A nanobody against a choline transporter

The target was a choline transporter from Gammaproteobacteria.

Target sequence, possibly a single domain: MVKRFIDEVVSEAMEMVSQELEKQSTPSHIDRSRDDRITFEVDLGDDMNFIYETRLRYYNQPSFALSGMTDEEKDEEHRYYRAEIHLKEGGQDYDIMGWNKEQIIHDILDQYEKHIHFLHLLGKK

Starting nanobody, numbered sequentially along the chain: QVQLVESGGGLVQAGGSLRLSCAASGFSLSLSIVYWYRQAPGKEREWVAAIIVLIDSTEYADSVKGRFTISRDNAKNTVYLQMNSLKPEDTAVYYCYVTHFGGYWGQGTQVTVSA

The two are predicted to dock like this:
Amino acid sequence: MVKRFIDEVVSEAMEMVSQELEKQSTPSHIDRSRDDRITFEVDLGDDMNFIYETRLRYYNQPSFALSGMTDEEKDEEHRYYRAEIHLKEGGQDYDIMGWNKEQIIHDILDQYEKHIHFLHLLGKK
Amino acid sequence: QVQLVESGGGLVQAGGSLRLSCAASGFSLSLSIVYWYRQAPGKEREWVAAIIVLIDSTEYADSVKGRFTISRDNAKNTVYLQMNSLKPEDTAVYYCYVTHFGGYWGQGTQVTVSA
């Protein structure tokens, strides 16, 4: 389920934005080389790139929350996962686990436009 | 060079229809989220509808659901607001807005609905 979210839902959202950017002659890349993350990068030159990275983070539940579970159920349900967004500019990482493709596309576009605006204020873009 | 221009406003009787256009030049709307807002005299500007242009995903304020339809024409770099079953309460200046360059408003187009 968690890998499917990253590999399908998040990946498809990134692909749709990437394809449109390429049509407008703006290069972009989706890095799937790591098992625990997927990274969307838009090439804007030098140190100006937009980076939208989704990282899988897991958290163990306290053992008292697992009462009444089988050993196999404890292994699968003992951990819960977050899909956290990391941006180049920093800020608070936020969880997008369970978002649909449209919500993720909306977020990518919002963050991209904030990045472009920031570059514009700095006179870089 | 960047422009966002609304058109299609006018005077119409209650129950009538108008189609507003929001045409962009100098940038592509395809990666934009386009919003329609309106502002009646003496009132705050209020959100009416939105579209994620890339995927044609639309959303409406409760006050206009079922009467207004937002749509896109990517070839013309234009977003439309089809307004049906107009009421006097819909009288306002209508603005399109995009988040490009930190937010960009069109000049607005007047819609007047007479009783």

Every structure and binding effect described here was predicted by computation, not measured.

The first mutant carried I55M in CDR2, where the nanobody's isoleucine rested against target residues M16, E102 and I105. When the edit was modeled, the complex was destabilized. Methionine reached the same helical residues, so the loss may have reflected its greater flexibility or different shape.

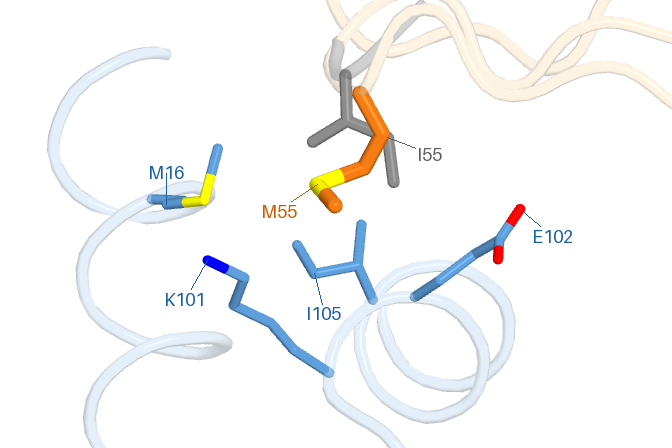
I55M is shown with target residues M16, K101, E102 and I105, with the old side chain gray, the new one orange and the target's residues blue. Dashes in these pictures mark polar contacts in a single prediction; some don't hold up in repeat predictions, and the text doesn't count them.

The next edit, I55L, replaced the same isoleucine with its isomer. This variant showed poorer predicted binding than the starting design. Leucine kept the same partners, but the nanobody's F101 lost contact with target H120, suggesting that moving a side-chain branch could disturb the fit elsewhere.

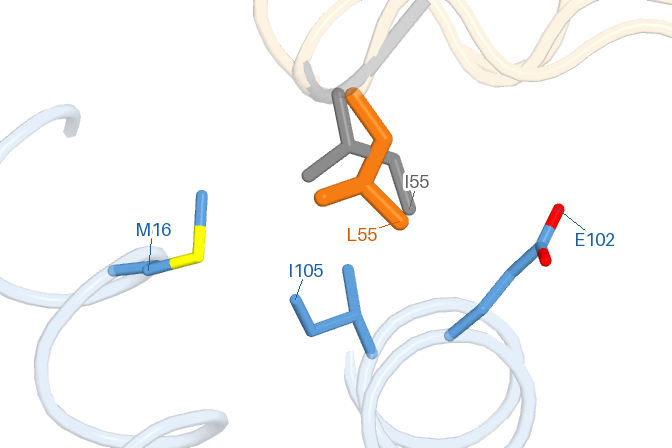
I55L is shown with target residues M16, E102 and I105.

In CDR1, L31M replaced a leucine that lay against target E20, L21 and L109. The edit appeared inconsequential for computed binding and was not kept. Methionine also reached target V17 and Y112, a gain perhaps offset by the loss of a hydrogen bond between nanobody S28 and target Q24.

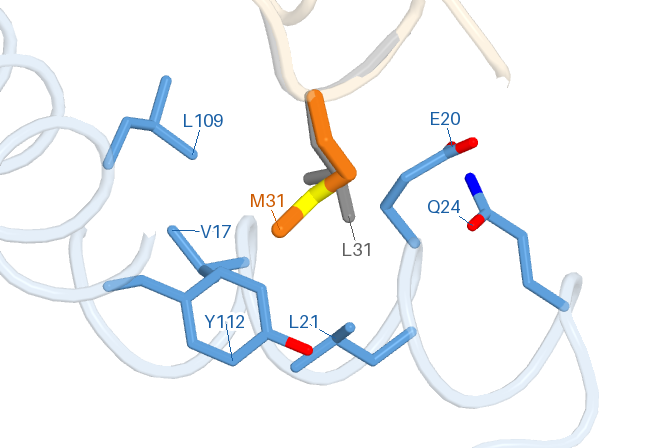
L31M is shown with target residues V17, E20, L21, Q24, L109 and Y112.

I55H put an imidazole ring in place of the isoleucine beside target M16, E102 and I105. Its effect on predicted binding was strongly negative. No reliable bound arrangement emerged, possibly because a flat, polar ring was ill suited to the nonpolar side chains of M16 and I105.

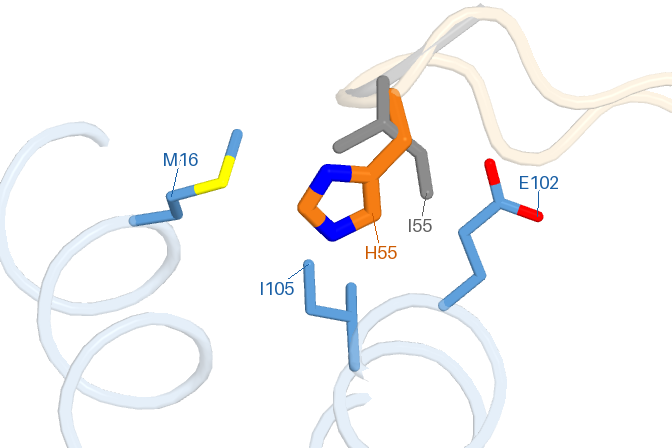
I55H, laid onto the earlier design's pose, is shown with target residues M16, E102 and I105.

L31F exchanged the leucine touching target E20, L21 and L109 for an aromatic residue. By prediction, it strongly disfavored complex formation. The mutant could not be placed with confidence, which suggested that a site able to accommodate flexible methionine had no room for a rigid ring.

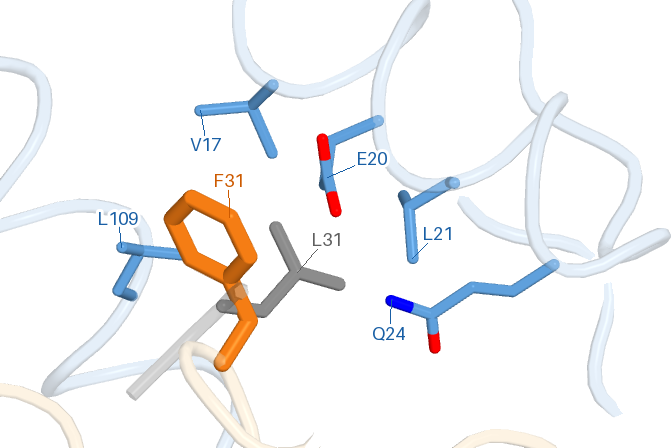
L31F is shown with target residues V17, E20, L21, Q24 and L109.

S30R altered a CDR1 serine that touched target E20 and formed hydrogen bonds to both E20 and Q24. Against the target, it made for a better predicted binder, and this mutant replaced the starting design as the current lead. Arginine gave up those bonds but lay along E20 and formed a salt bridge with it, which probably outweighed the nearby positive charge of target K23. Elsewhere, nanobody S57 settled against target E102, and nanobody S28 lost its hydrogen bond to Q24.

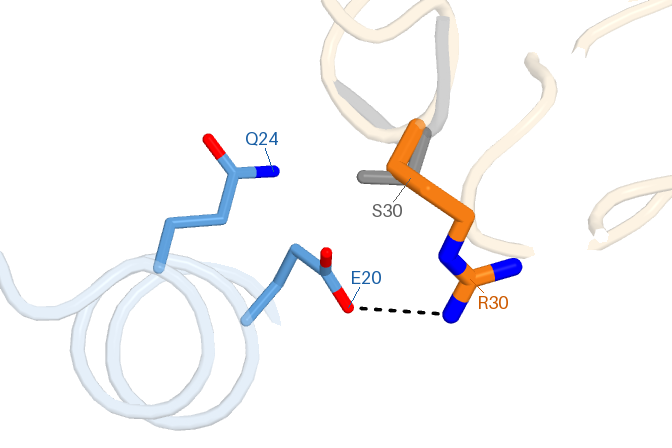
S30R is shown with target residues E20 and Q24.

With R30 in place, I52Q changed a CDR2 isoleucine that leaned on target H106. When it was modeled, the complex was greatly destabilized. There was no dependable pose to inspect, but a polar amide may have been a poor substitute for hydrocarbon against the histidine ring.

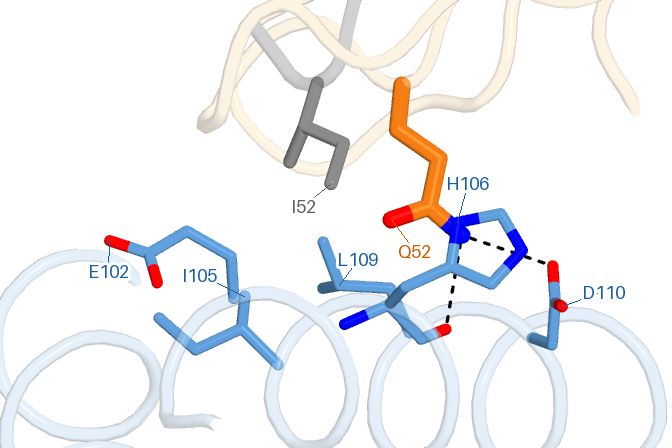
I52Q is shown with target residues E102, I105, H106, L109 and D110.

I55L was then made in the current lead, whose isoleucine still touched target M16, E102 and I105. The variant showed far poorer predicted binding. This time no credible pose was found, strengthening the inference that the site needed the shape of isoleucine as well as its hydrophobicity.

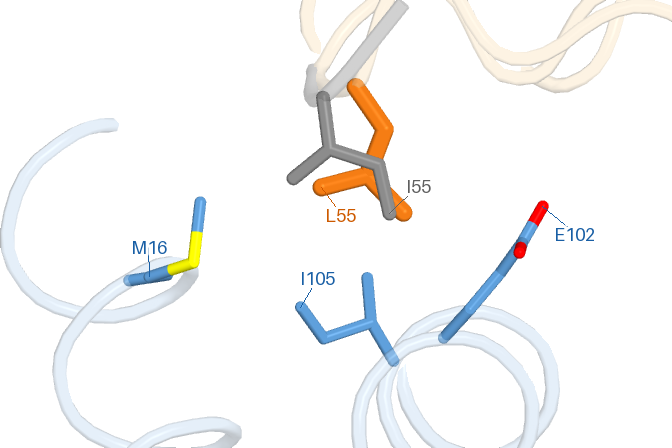
I55L is shown with target residues M16, E102 and I105.

In CDR3, F101S removed a ring that rested on target H120. The edit appeared to make little difference to computed binding and was not retained. Serine formed a hydrogen bond to H120 while its backbone bonded to target E113 and H117, so polar contacts plausibly compensated for the lost packing.

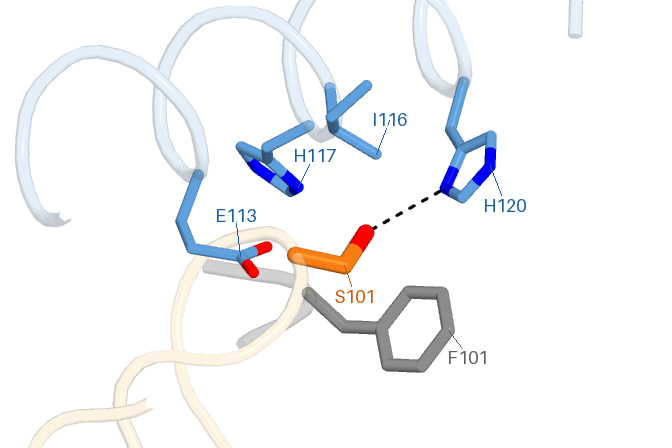
F101S is shown with target residues E113, I116, H117 and H120.

F101L replaced the same ring beside target H120 with an aliphatic side chain. The effect on predicted binding was positive, and L101 joined R30 in the current lead. Leucine also lay against H120, so the contacts did not explain the gain, although the smaller group may have fitted the helix more easily.

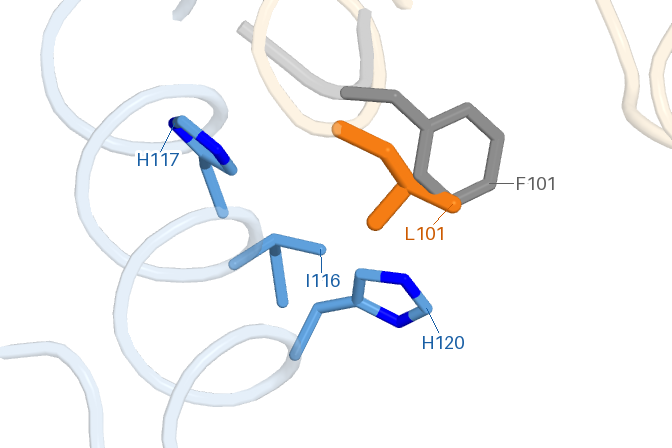
F101L is shown with target residues I116, H117 and H120.

S28Y enlarged a CDR1 serine that by now only grazed target Q24. In the model, it disfavored complex formation. Tyrosine made fuller contact with Q24 and nanobody H100 came to rest on target E113, but nanobody I33 lost a contact it had by then with target L109. The bulky ring may have shifted the binder unfavorably.

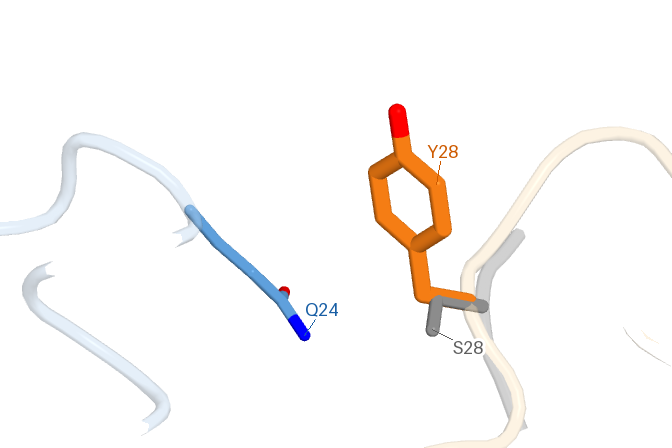
S28Y is shown with target residue Q24.

T99N changed a CDR3 threonine that scarcely reached target E113. It made for a better predicted binder and was carried into the current lead. Asparagine remained just as marginal, while nanobody H100 gained packing against E113 and nanobody I33 parted from target L109. Since the same shifts had accompanied S28Y, they could not by themselves explain either result.

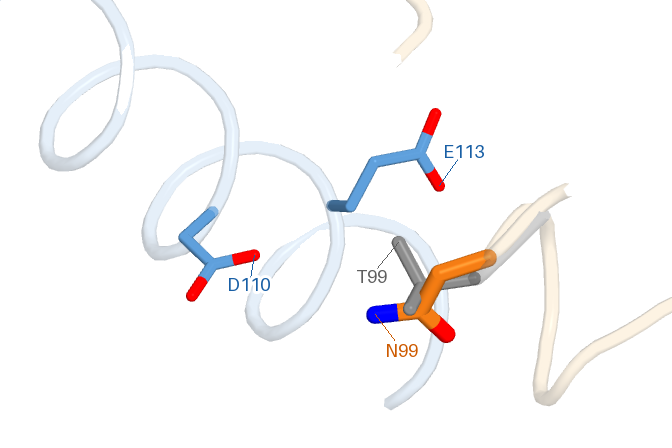
T99N is shown with target residues D110 and E113.

G102H added a side chain to a CDR3 glycine that lightly brushed target H117. When it was modeled, the complex was severely destabilized. Histidine pressed against H117, and nanobody I33 and N99 gained packing with target L109 and E113, respectively. However, nanobody L101 came away from target I116 and H120, both of which it touched in the current lead. The added bulk, or the loss of glycine's backbone freedom, probably displaced the loop.

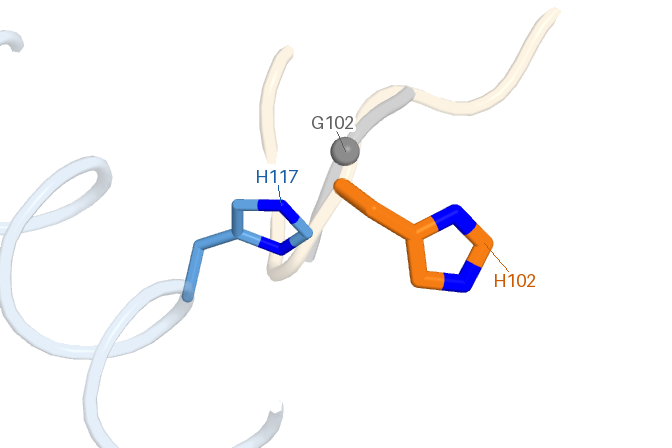
G102H is shown with target residue H117.

L54E introduced a charge at a CDR2 leucine that covered target M16, V17 and E20. The variant showed much poorer predicted binding. Its position on the target was uncertain, but a carboxylate here would presumably have been stripped of water against nonpolar residues and repelled by E20.

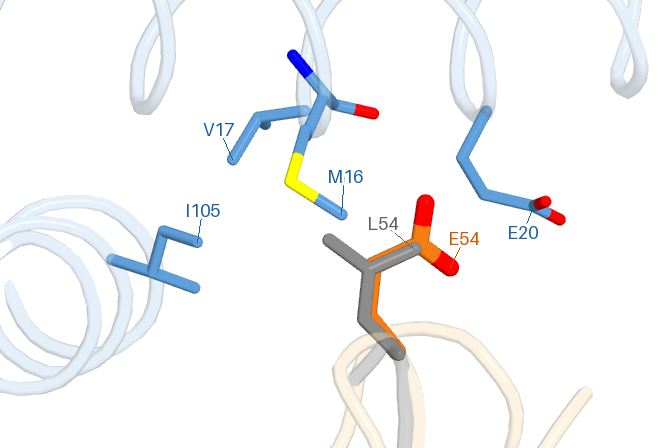
L54E, laid onto the earlier design's pose, is shown with target residues M16, V17, E20 and I105.

I52V shortened the isoleucine next to target H106 by one carbon. The edit appeared detrimental to computed binding. Valine still touched H106, so the partner was unchanged, but it may have filled the space less completely.

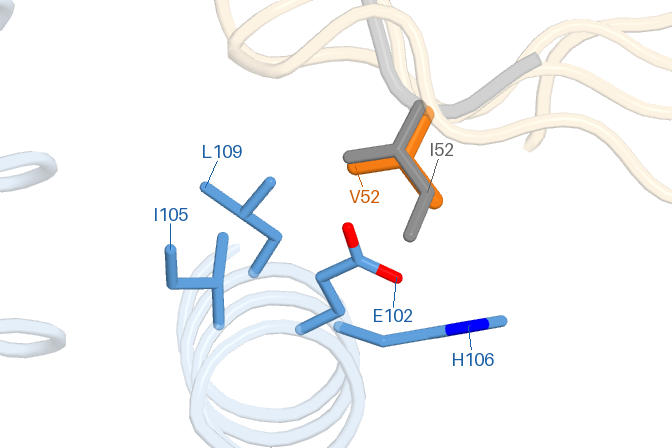
I52V is shown with target residues E102, I105, H106 and L109.

L101S replaced the leucine that lay against target I116 and H120 and bonded through its backbone to target E113. The effect on predicted binding was negative. Serine again made backbone hydrogen bonds to target E113 and H117, along with a hydrogen bond to H120. These had seemed enough to replace phenylalanine earlier, but apparently could not match the packing of leucine.

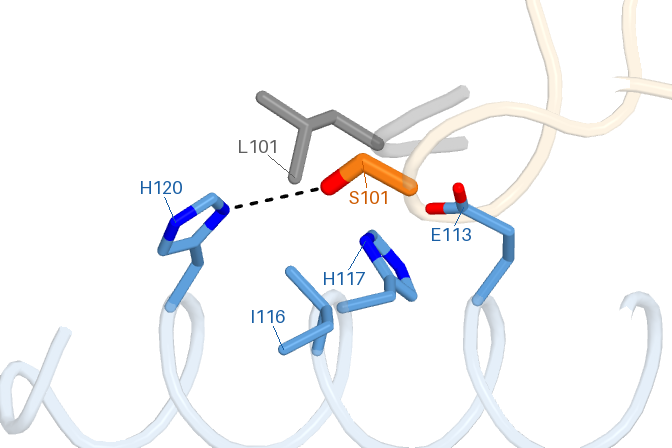
L101S is shown with target residues E113, I116, H117 and H120.

S57L replaced a CDR2 serine that both touched target E102 and formed a hydrogen bond to it. The edit was predicted to disfavor complex formation. Leucine kept the contact without the bond, and nanobody L54 lost touch with target M16. A small hydroxyl group was probably the more suitable partner for the carboxylate.

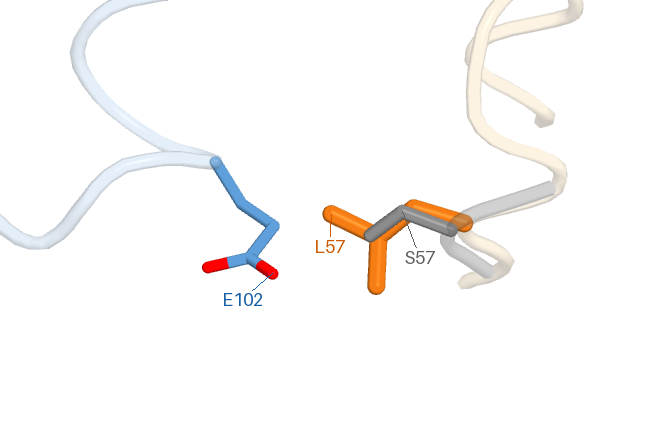
S57L is shown with target residue E102.

The best design overall combined S30R, T99N and F101L. It had a confidently modeled interface and was predicted to bind far better than the starting nanobody.

Final sequence: QVQLVESGGGLVQAGGSLRLSCAASGFSLRLSIVYWYRQAPGKEREWVAAIIVLIDSTEYADSVKGRFTISRDNAKNTVYLQMNSLKPEDTAVYYCYVNHLGGYWGQGTQVTVSA

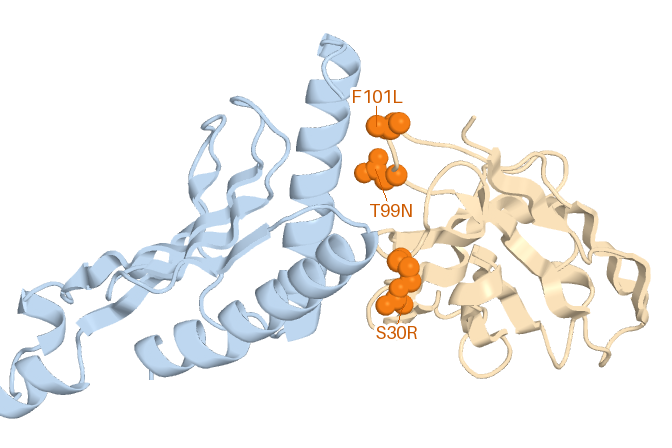
The whole final complex is shown with the target pale blue, the nanobody pale orange and the side chains that differ from the start as orange spheres.

On this helical target, the predictions favored a core of closely fitted aliphatic side chains: nanobody L31 against target E20, L21 and L109, nanobody I52 against target H106, nanobody L54 against target M16, V17 and E20, and nanobody I55 against target M16, E102 and I105. In CDR3 they favored leucine at 101, facing target I116 and H120, with glycine at 102 and, for unclear reasons, asparagine at 99. They also favored polar partners for the target's glutamates, with arginine at 30 for E20 and serine at 57 for E102. Nanobody H100 bonded to target E113 and nanobody I33 touched target H106, although neither was varied.

The predictions argued most strongly against polar or charged replacements at 52, 54 and 55, phenylalanine at 31 and histidine at 102, and also against bulky residues at 28 and 57. Methionine was tolerated at 31, but even conservative edits at 52 and 55 cost predicted binding, so keeping the shape of the core appeared to matter more than adding contacts.